The target was a DUF4288 domain-containing protein from Xanthomonadaceae, possibly a single domain of it: MSRWLAIAAYQCQIDGLPTGSIDFQVRYFNVDQPEDVELALRSEPTHEYQNHLGQTVSWPLQAIPNIQGILPIEQGSEIIGFIADRDDFERWAGGSAA

The starting design was an 84-residue minibinder: MSRSRGRRRRYQLLFVLDLKRKELSIIPVLASPDSESELRRIRQELYEENGGLIAYFPVLVELNEEEVERYRRMRGVSFEELLR

Backbone model:
Amino acid sequence: MSRWLAIAAYQCQIDGLPTGSIDFQVRYFNVDQPEDVELALRSEPTHEYQNHLGQTVSWPLQAIPNIQGILPIEQGSEIIGFIADRDDFERWAGGSAA
Amino acid sequence: MSRSRGRRRRYQLLFVLDLKRKELSIIPVLASPDSESELRRIRQELYEENGGLIAYFPVLVELNEEEVERYRRMRGVSFEELLR
Repeated sequence: MSRWLAIAAYQCQIDGLPTGSIDFQVRYFNVDQPEDVELALRSEPTHEYQNHLGQTVSWPLQAIPNIQGILPIEQGSEIIGFIADRDDFERWAGGSAA
Repeated sequence: MSRSRGRRRRYQLLFVLDLKRKELSIIPVLASPDSESELRRIRQELYEENGGLIAYFPVLVELNEEEVERYRRMRGVSFEELLR
């Protein structure tokens, strides 16, 4: 068994028609080979639901841009971060001028 | 024995998603006591260059020279290219 991270890209479809929305996910796997990662991802059922307009939304797997073997993640390791403008932060925190 | 069995070294592999330009970069930084500062410098420079929102995550990996060079070519790969 080895540790892997994969980037998986899912293409949004509404009533079977592709949209411009892509869901990029970082997925973790503990398997022997990178081919096992691809098989696991491609074997997952496509996520599907109805929106408030009664349309069927689905997110089929479109691509697997990267599969990488990794070393153990240590305590306190940075997992994900963002750098954004201060103005965006103030919008999120509810600060506003009229 | 194959040259693909060449020396493997530890890298911090920094994934950077530039959400304004819709691009992915994957940047290997040789793991060292200084790599934390280097990773902060790289993402600050990318944020300043683009003036937008970036998301990033680092992960510790082992790479040989061929793998490192392959990642170095993955600078500014468009989301469109990743989906092909």

The site lay across the target's strands and neighboring loops. Binder strand 3 paired its backbone with target G81, I83 and L71, while its side chains met hydrophobic residues including target L5, V26, I70 and F82. Helix 1 lay near target E78 and I83, helix 2 reached target N66 and Q68, and helix 3 covered target I22 and F24.

All structures and binding changes here were computed by a model, and none was observed experimentally. Each step was made from the running best and compared with it. Residues belong to the binder unless labeled as the target's.

## Step 1: I54→N and V59→A

This pair was predicted to be strongly deleterious. In strand 3, I54 had lain against target I83 and shared a backbone hydrogen bond with it, while V59 had touched target L5 and I70. The variant could not be placed reliably. Lost hydrophobic surface was a plausible cause, though the two mutations could not be separated.

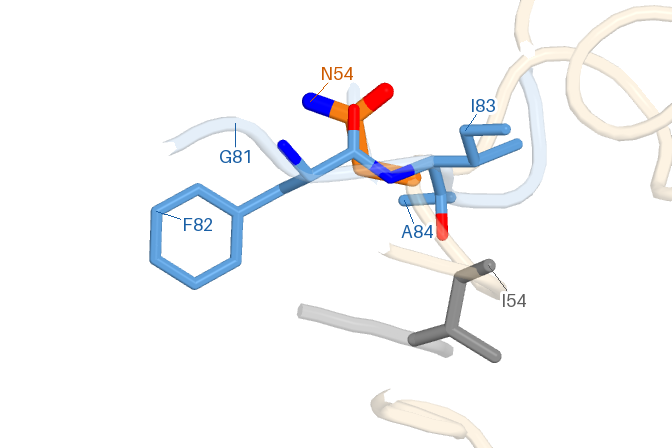
I54→N laid onto the earlier pose by target G81, F82, I83 and A84, with the old side chain gray, the new one orange and target residues blue. Here and below, any dashes link polar atoms that lie close in one sampled model; the text goes by what most predictions agree on, which may be fewer bonds.

## Step 2: Q44→A and R75→V

Computed binding was essentially unchanged. Position 44 in helix 1 only grazed target I83 with either side chain, and loop position 75 made no lasting target contact. Both seemed peripheral, and the starting design remained the running best.

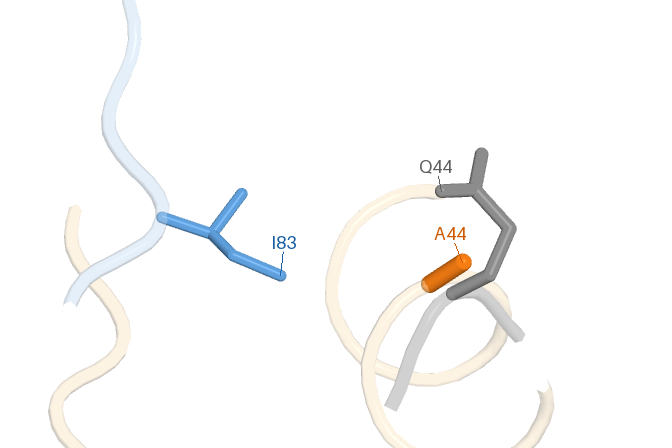
Q44→A beside target I83.

## Step 3: F57→L and F79→H

The variant came out behind in the prediction. In strand 3, leucine kept the contact with target V26 but exchanged target I80 for I79. In helix 3, histidine still met target F24. Elsewhere, R43 left target I83, and L83 lost its backbone hydrogen bond to target Q62. A smaller side chain at 57 or a more polar ring at 79 may have suited these greasy surfaces less well.

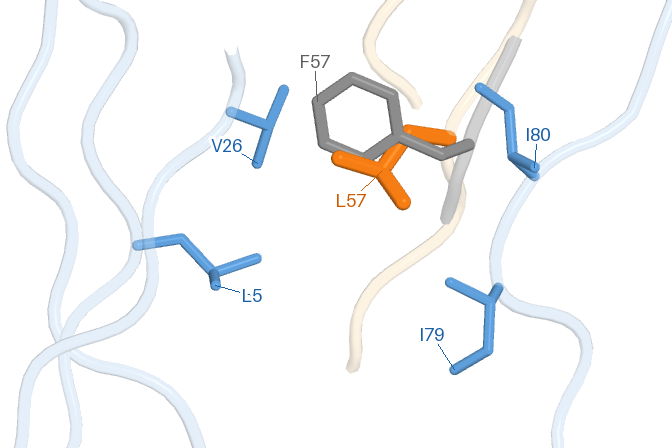
F57→L among target L5, V26, I79 and I80.

## Step 4: L53→Y and L83→K

Computed binding went down, and the pose became uncertain. Loop residue L53 had rested on target A84, and L83 in helix 3 on target I22 and Q62. Tyrosine may have crowded the first site, or lysine may have brought charge too close to target I22.

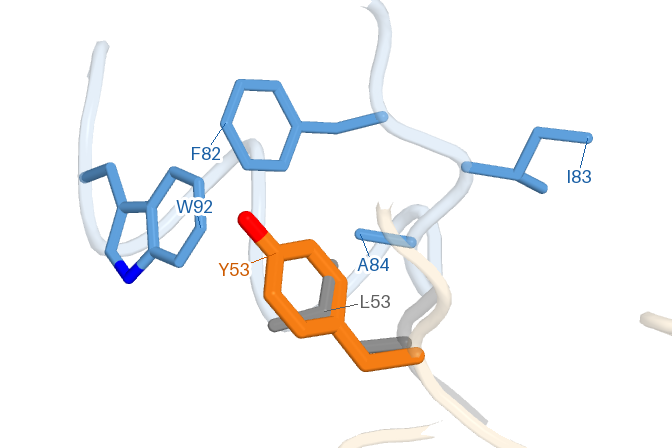
L53→Y near target F82, I83, A84 and W92.

## Step 5: I26→Y and Y56→T

These mutations were computed to be unfavorable. Y26 in strand 2 made fuller contact with target N66 than isoleucine had. T56 in strand 3 kept the backbone pairing with target G81 and added a hydrogen bond to that backbone, but lost tyrosine's packing across target G81, F82 and I83 and its hydrogen bond to target E78. The lost ring surface probably outweighed the gains.

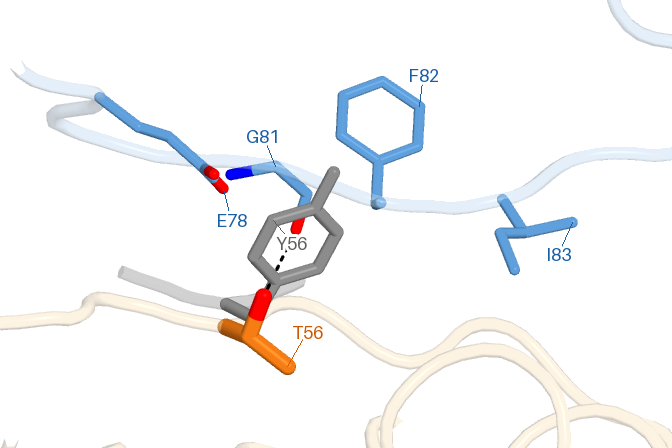
Y56→T with target E78, G81, F82 and I83.

## Step 6: Y56→L and Y71→E

The variant ranked far worse in the prediction and had no dependable pose. Besides removing the ring at 56, it replaced Y71 in helix 2, which had hydrogen-bonded to target N66 and Q68 and leaned on the latter. Neither leucine nor glutamate combines a broad flat face with a hydroxyl, which may explain the drop.

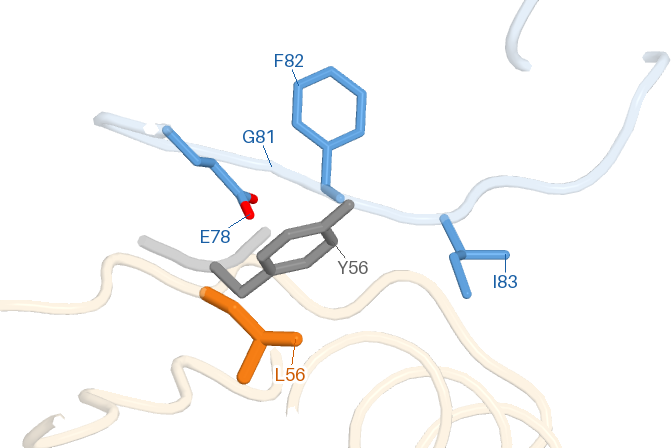
Y56→L near target E78, G81, F82 and I83.

## Step 7: Y47→Q and E62→K

The pair was predicted to be deleterious, and the model could not settle on a binding position. Y47 in helix 1 had covered target I83 and A84 and hydrogen-bonded to target D85, while E62 in strand 3 had touched target L71. Glutamine offers less nonpolar surface than tyrosine, but the charge reversal at 62 could also have contributed.

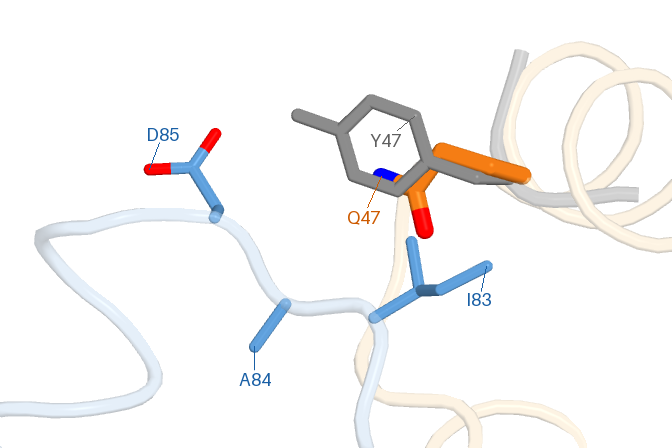
Y47→Q near target I83, A84 and D85.

## Step 8: L30→D and P58→N

The prediction was neutral. Position 30 in strand 2 stayed clear of the target. In strand 3, P58 had sat against target E78, whereas asparagine only brushed target E78 and I79. The contact of R43 with target I83 and the hydrogen bond from Y56 to target E78 also disappeared, suggesting that neither was essential.

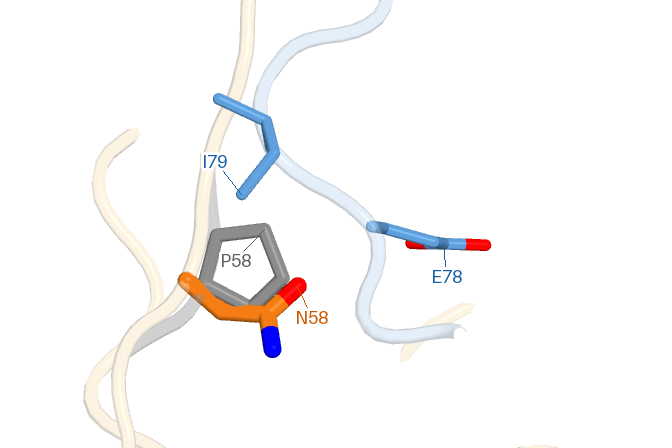
P58→N beside target E78 and I79.

## Step 9: R43→N and A55→W

Computed binding fell sharply, leaving no trustworthy pose. R43 in helix 1 had formed a salt bridge with target E78, which neutral asparagine cannot make. A55 in strand 3 had fitted against target F82, where tryptophan may have been too bulky to let the strands pair. Either mutation could have been responsible.

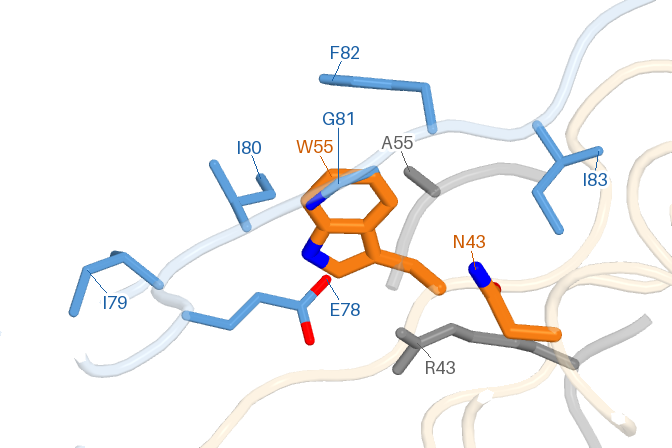
A55→W and R43→N laid onto the earlier pose along target E78, I79, I80, G81, F82 and I83.

## Step 10: R10→K and Y71→R

This combination came out behind in the prediction. K10 in strand 1 touched target L71 as arginine had. R71 kept a hydrogen bond to target Q68 but lost the packing there and the bond to target N66. L24 gained contact with target I7, while the two contacts lost elsewhere in step 8 vanished again. Since those losses had been tolerated, position 71 was the likelier cause.

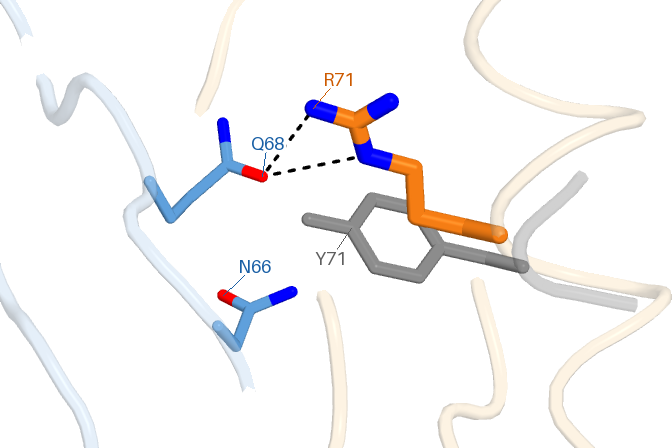
Y71→R with target N66 and Q68.

## Step 11: Y56→K and V59→Q

The mutations were computed to be unfavorable. K56 formed a salt bridge with target E78 and stayed against target G81 and I83, but no longer reached target F82. Q59 kept target L5 and lost target I70, as did nearby V61. Other contacts shifted in both directions. The new charge pair apparently could not compensate for poorer hydrophobic coverage along strand 3.

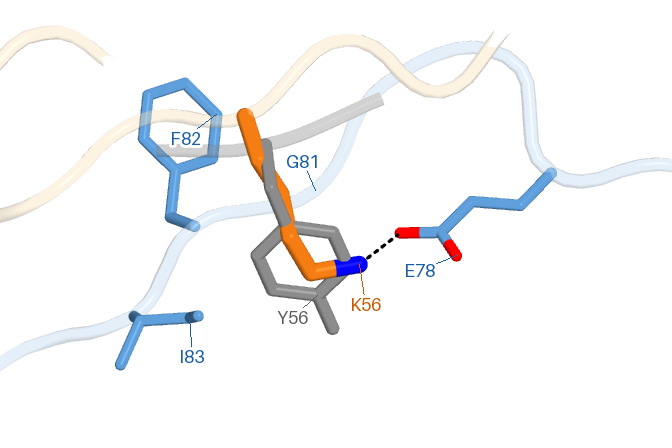
Y56→K with target E78, G81, F82 and I83.

## Step 12: L13→D and V59→E

Computed binding went down steeply, and no reliable complex emerged. L13 in strand 1 had lain against target Q68, and V59 against target L5 and I70. Burying carboxylates at such sites would strip away water without supplying a positive partner, a likely reason for the result.

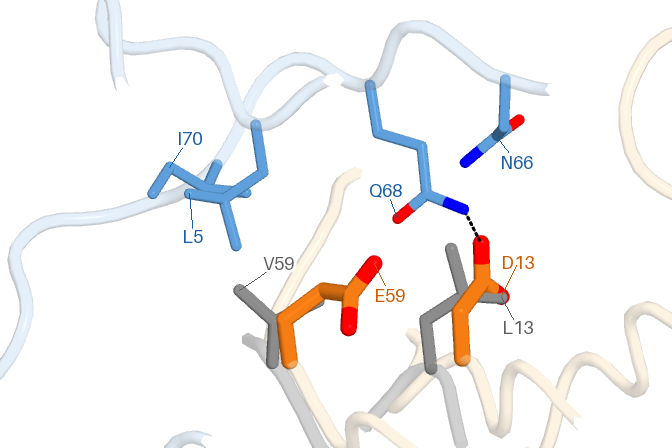
V59→E and L13→D near target L5, N66, Q68 and I70.

## Step 13: L39→M and L63→V

The variant ranked worse in the prediction, with an uncertain pose. L39 in helix 1 had made no persistent target contact, and L63 in strand 3 had only skimmed target Q68. The interface contacts did not explain this outcome.

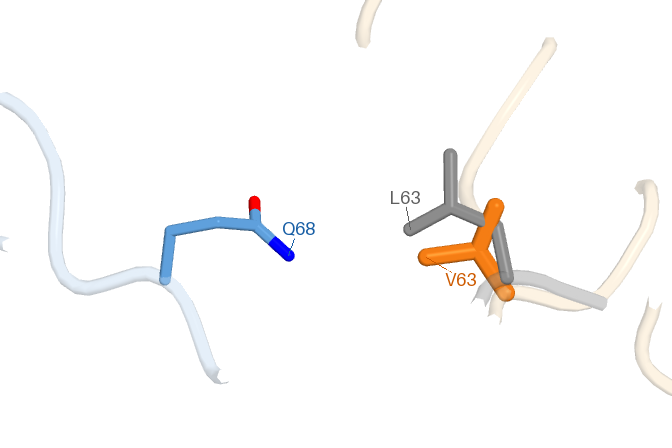
L63→V near target Q68.

## Step 14: V61→Q and Y71→F

These mutations were predicted to be strongly deleterious, and the binder's placement became unreliable. V61 in strand 3 had rested on target Q68 and I70, a partly nonpolar site that may have disfavored glutamine. Phenylalanine kept the ring at 71 but lacked the hydroxyl for bonding to target N66 and Q68. The starting design was still the running best.

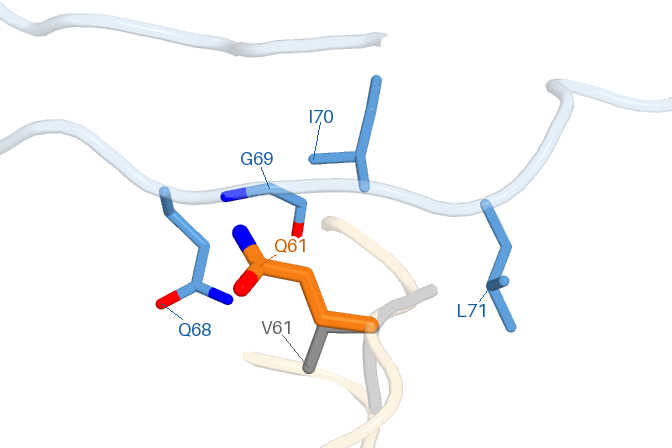
V61→Q laid onto the earlier pose by target Q68, G69, I70 and L71.

## Step 15: N50→S and F79→W

This pair came out ahead in the prediction and became the running best. Position 50 in helix 1 had no stable target contact with either residue. W79 kept phenylalanine's contact with target F24 and extended to target I22. Elsewhere, L17 reached target F24, I26 met target N66, and G52 formed a backbone hydrogen bond with target D85. The larger ring plausibly covered the hydrophobic patch better, although it was not tested alone.

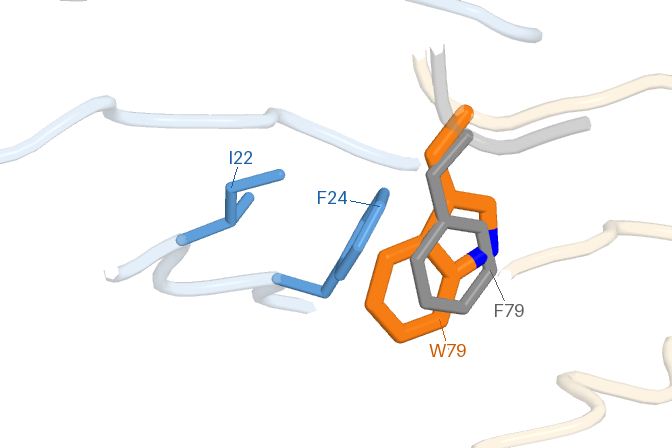
F79→W against target I22 and F24.

## Step 16: L17→F and L24→F

Computed binding went up, and both mutations were carried forward. In strand 1, L17 had touched target F24, and phenylalanine reached target I7 as well. Binder position 24, in strand 2, met target I7 before and after. Although I26 lost its contact with target N66, the added rings probably filled the space over the target's nonpolar strands more completely.

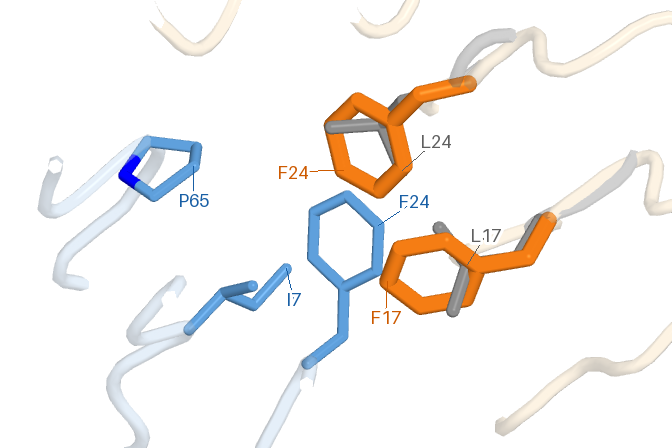
L17→F and L24→F with target I7, F24 and P65.

## Step 17: E36→K and E48→R

The mutations were predicted to be beneficial and joined the running best. Neither helix 1 position held a steady target contact before or after. R43 regained target I83, while Y56 lost its hydrogen bond to target E78. Direct contacts offered little explanation, but E36 had lain near target E78 in the starting design, so reversing these charges may have improved long-range attraction to an acidic region.

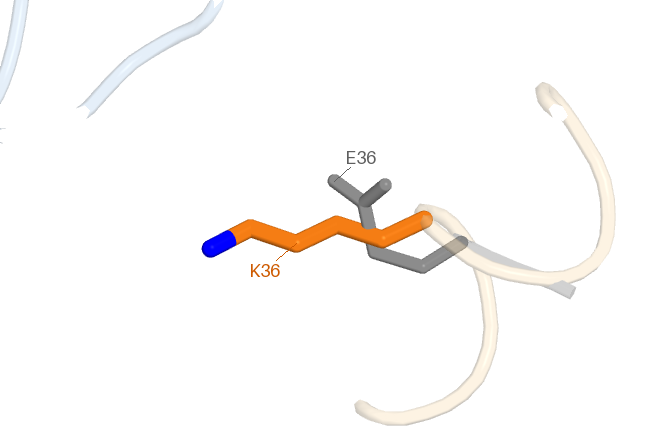
E36→K, with no target residue close enough to be drawn.

## Step 18: R10→K and L60→M

The predicted effect was neutral, so the running best stood. Both positions still touched target L71, and M60 in strand 3 preserved the backbone hydrogen bond to it. Y56 recovered its bond to target E78 as R43 left target I83. The tolerance of K10 here supported the inference that Y71→R had caused the decline in step 10.

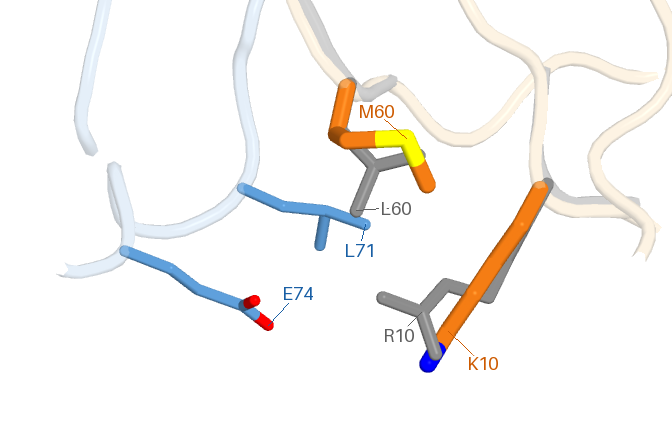
L60→M and R10→K near target L71 and E74.

## Step 19: Y47→V and A55→N

The variant ranked worse in the prediction and was not kept. V47 retained target I83 but lost tyrosine's contact with target A84 and its hydrogen bond to the backbone of target D85. N55 still met target F82, now with a polar amide. Y56 again bonded to target E78, which apparently did not offset the shorter reach at 47 or the poorer match at 55.

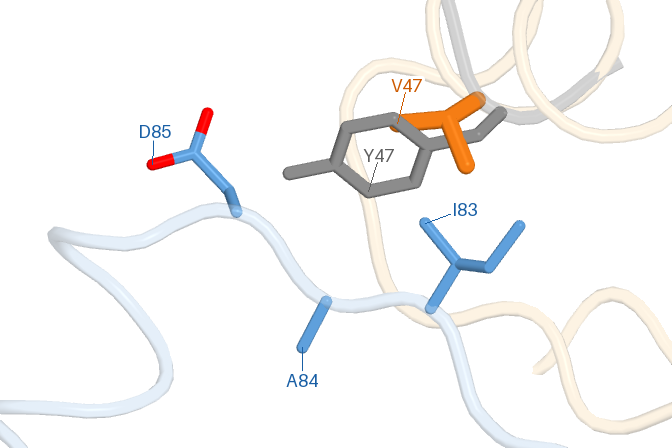
Y47→V with target I83, A84 and D85.

## The final design

The overall best was the design from step 17, carrying L17→F, L24→F, E36→K, E48→R, N50→S and F79→W: MSRSRGRRRRYQLLFVFDLKRKEFSIIPVLASPDSKSELRRIRQELYRESGGLIAYFPVLVELNEEEVERYRRMRGVSWEELLR

It ranked far better than the start in predicted binding. Its confidently modelled interface retained the strand 3 pairing and also included a salt bridge between K20 and target D88.

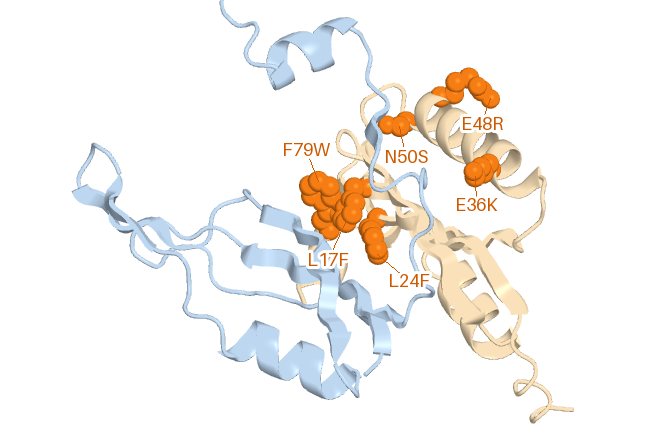
The final complex, with the target pale blue, the binder pale orange and side chains that differ from the start as orange spheres.

## What the target wants

The predictions favored a strand paired with target G81, I83 and L71, carrying hydrophobic I54, F57, V59 and V61, a small A55 and an aromatic Y56. They also favored Y47 over target I83 to D85, Y71 against target N66 and Q68, and R43 opposite target E78. Because mutations came in pairs, these individual preferences remained inferences.

Predicted gains came with large aromatics at binder positions 17, 24 and 79, over target I7, I22 and F24, and with positive charge at 36 and 48. Positions 30, 44, 58 and 75 tolerated the replacements tried, and 10 and 60 accepted conservative ones. The predictions argued against polar or charged side chains at the hydrophobic contacts, extra bulk at 55, and replacing the tyrosines at 47, 56 and 71, even when a new hydrogen bond or salt bridge formed in exchange.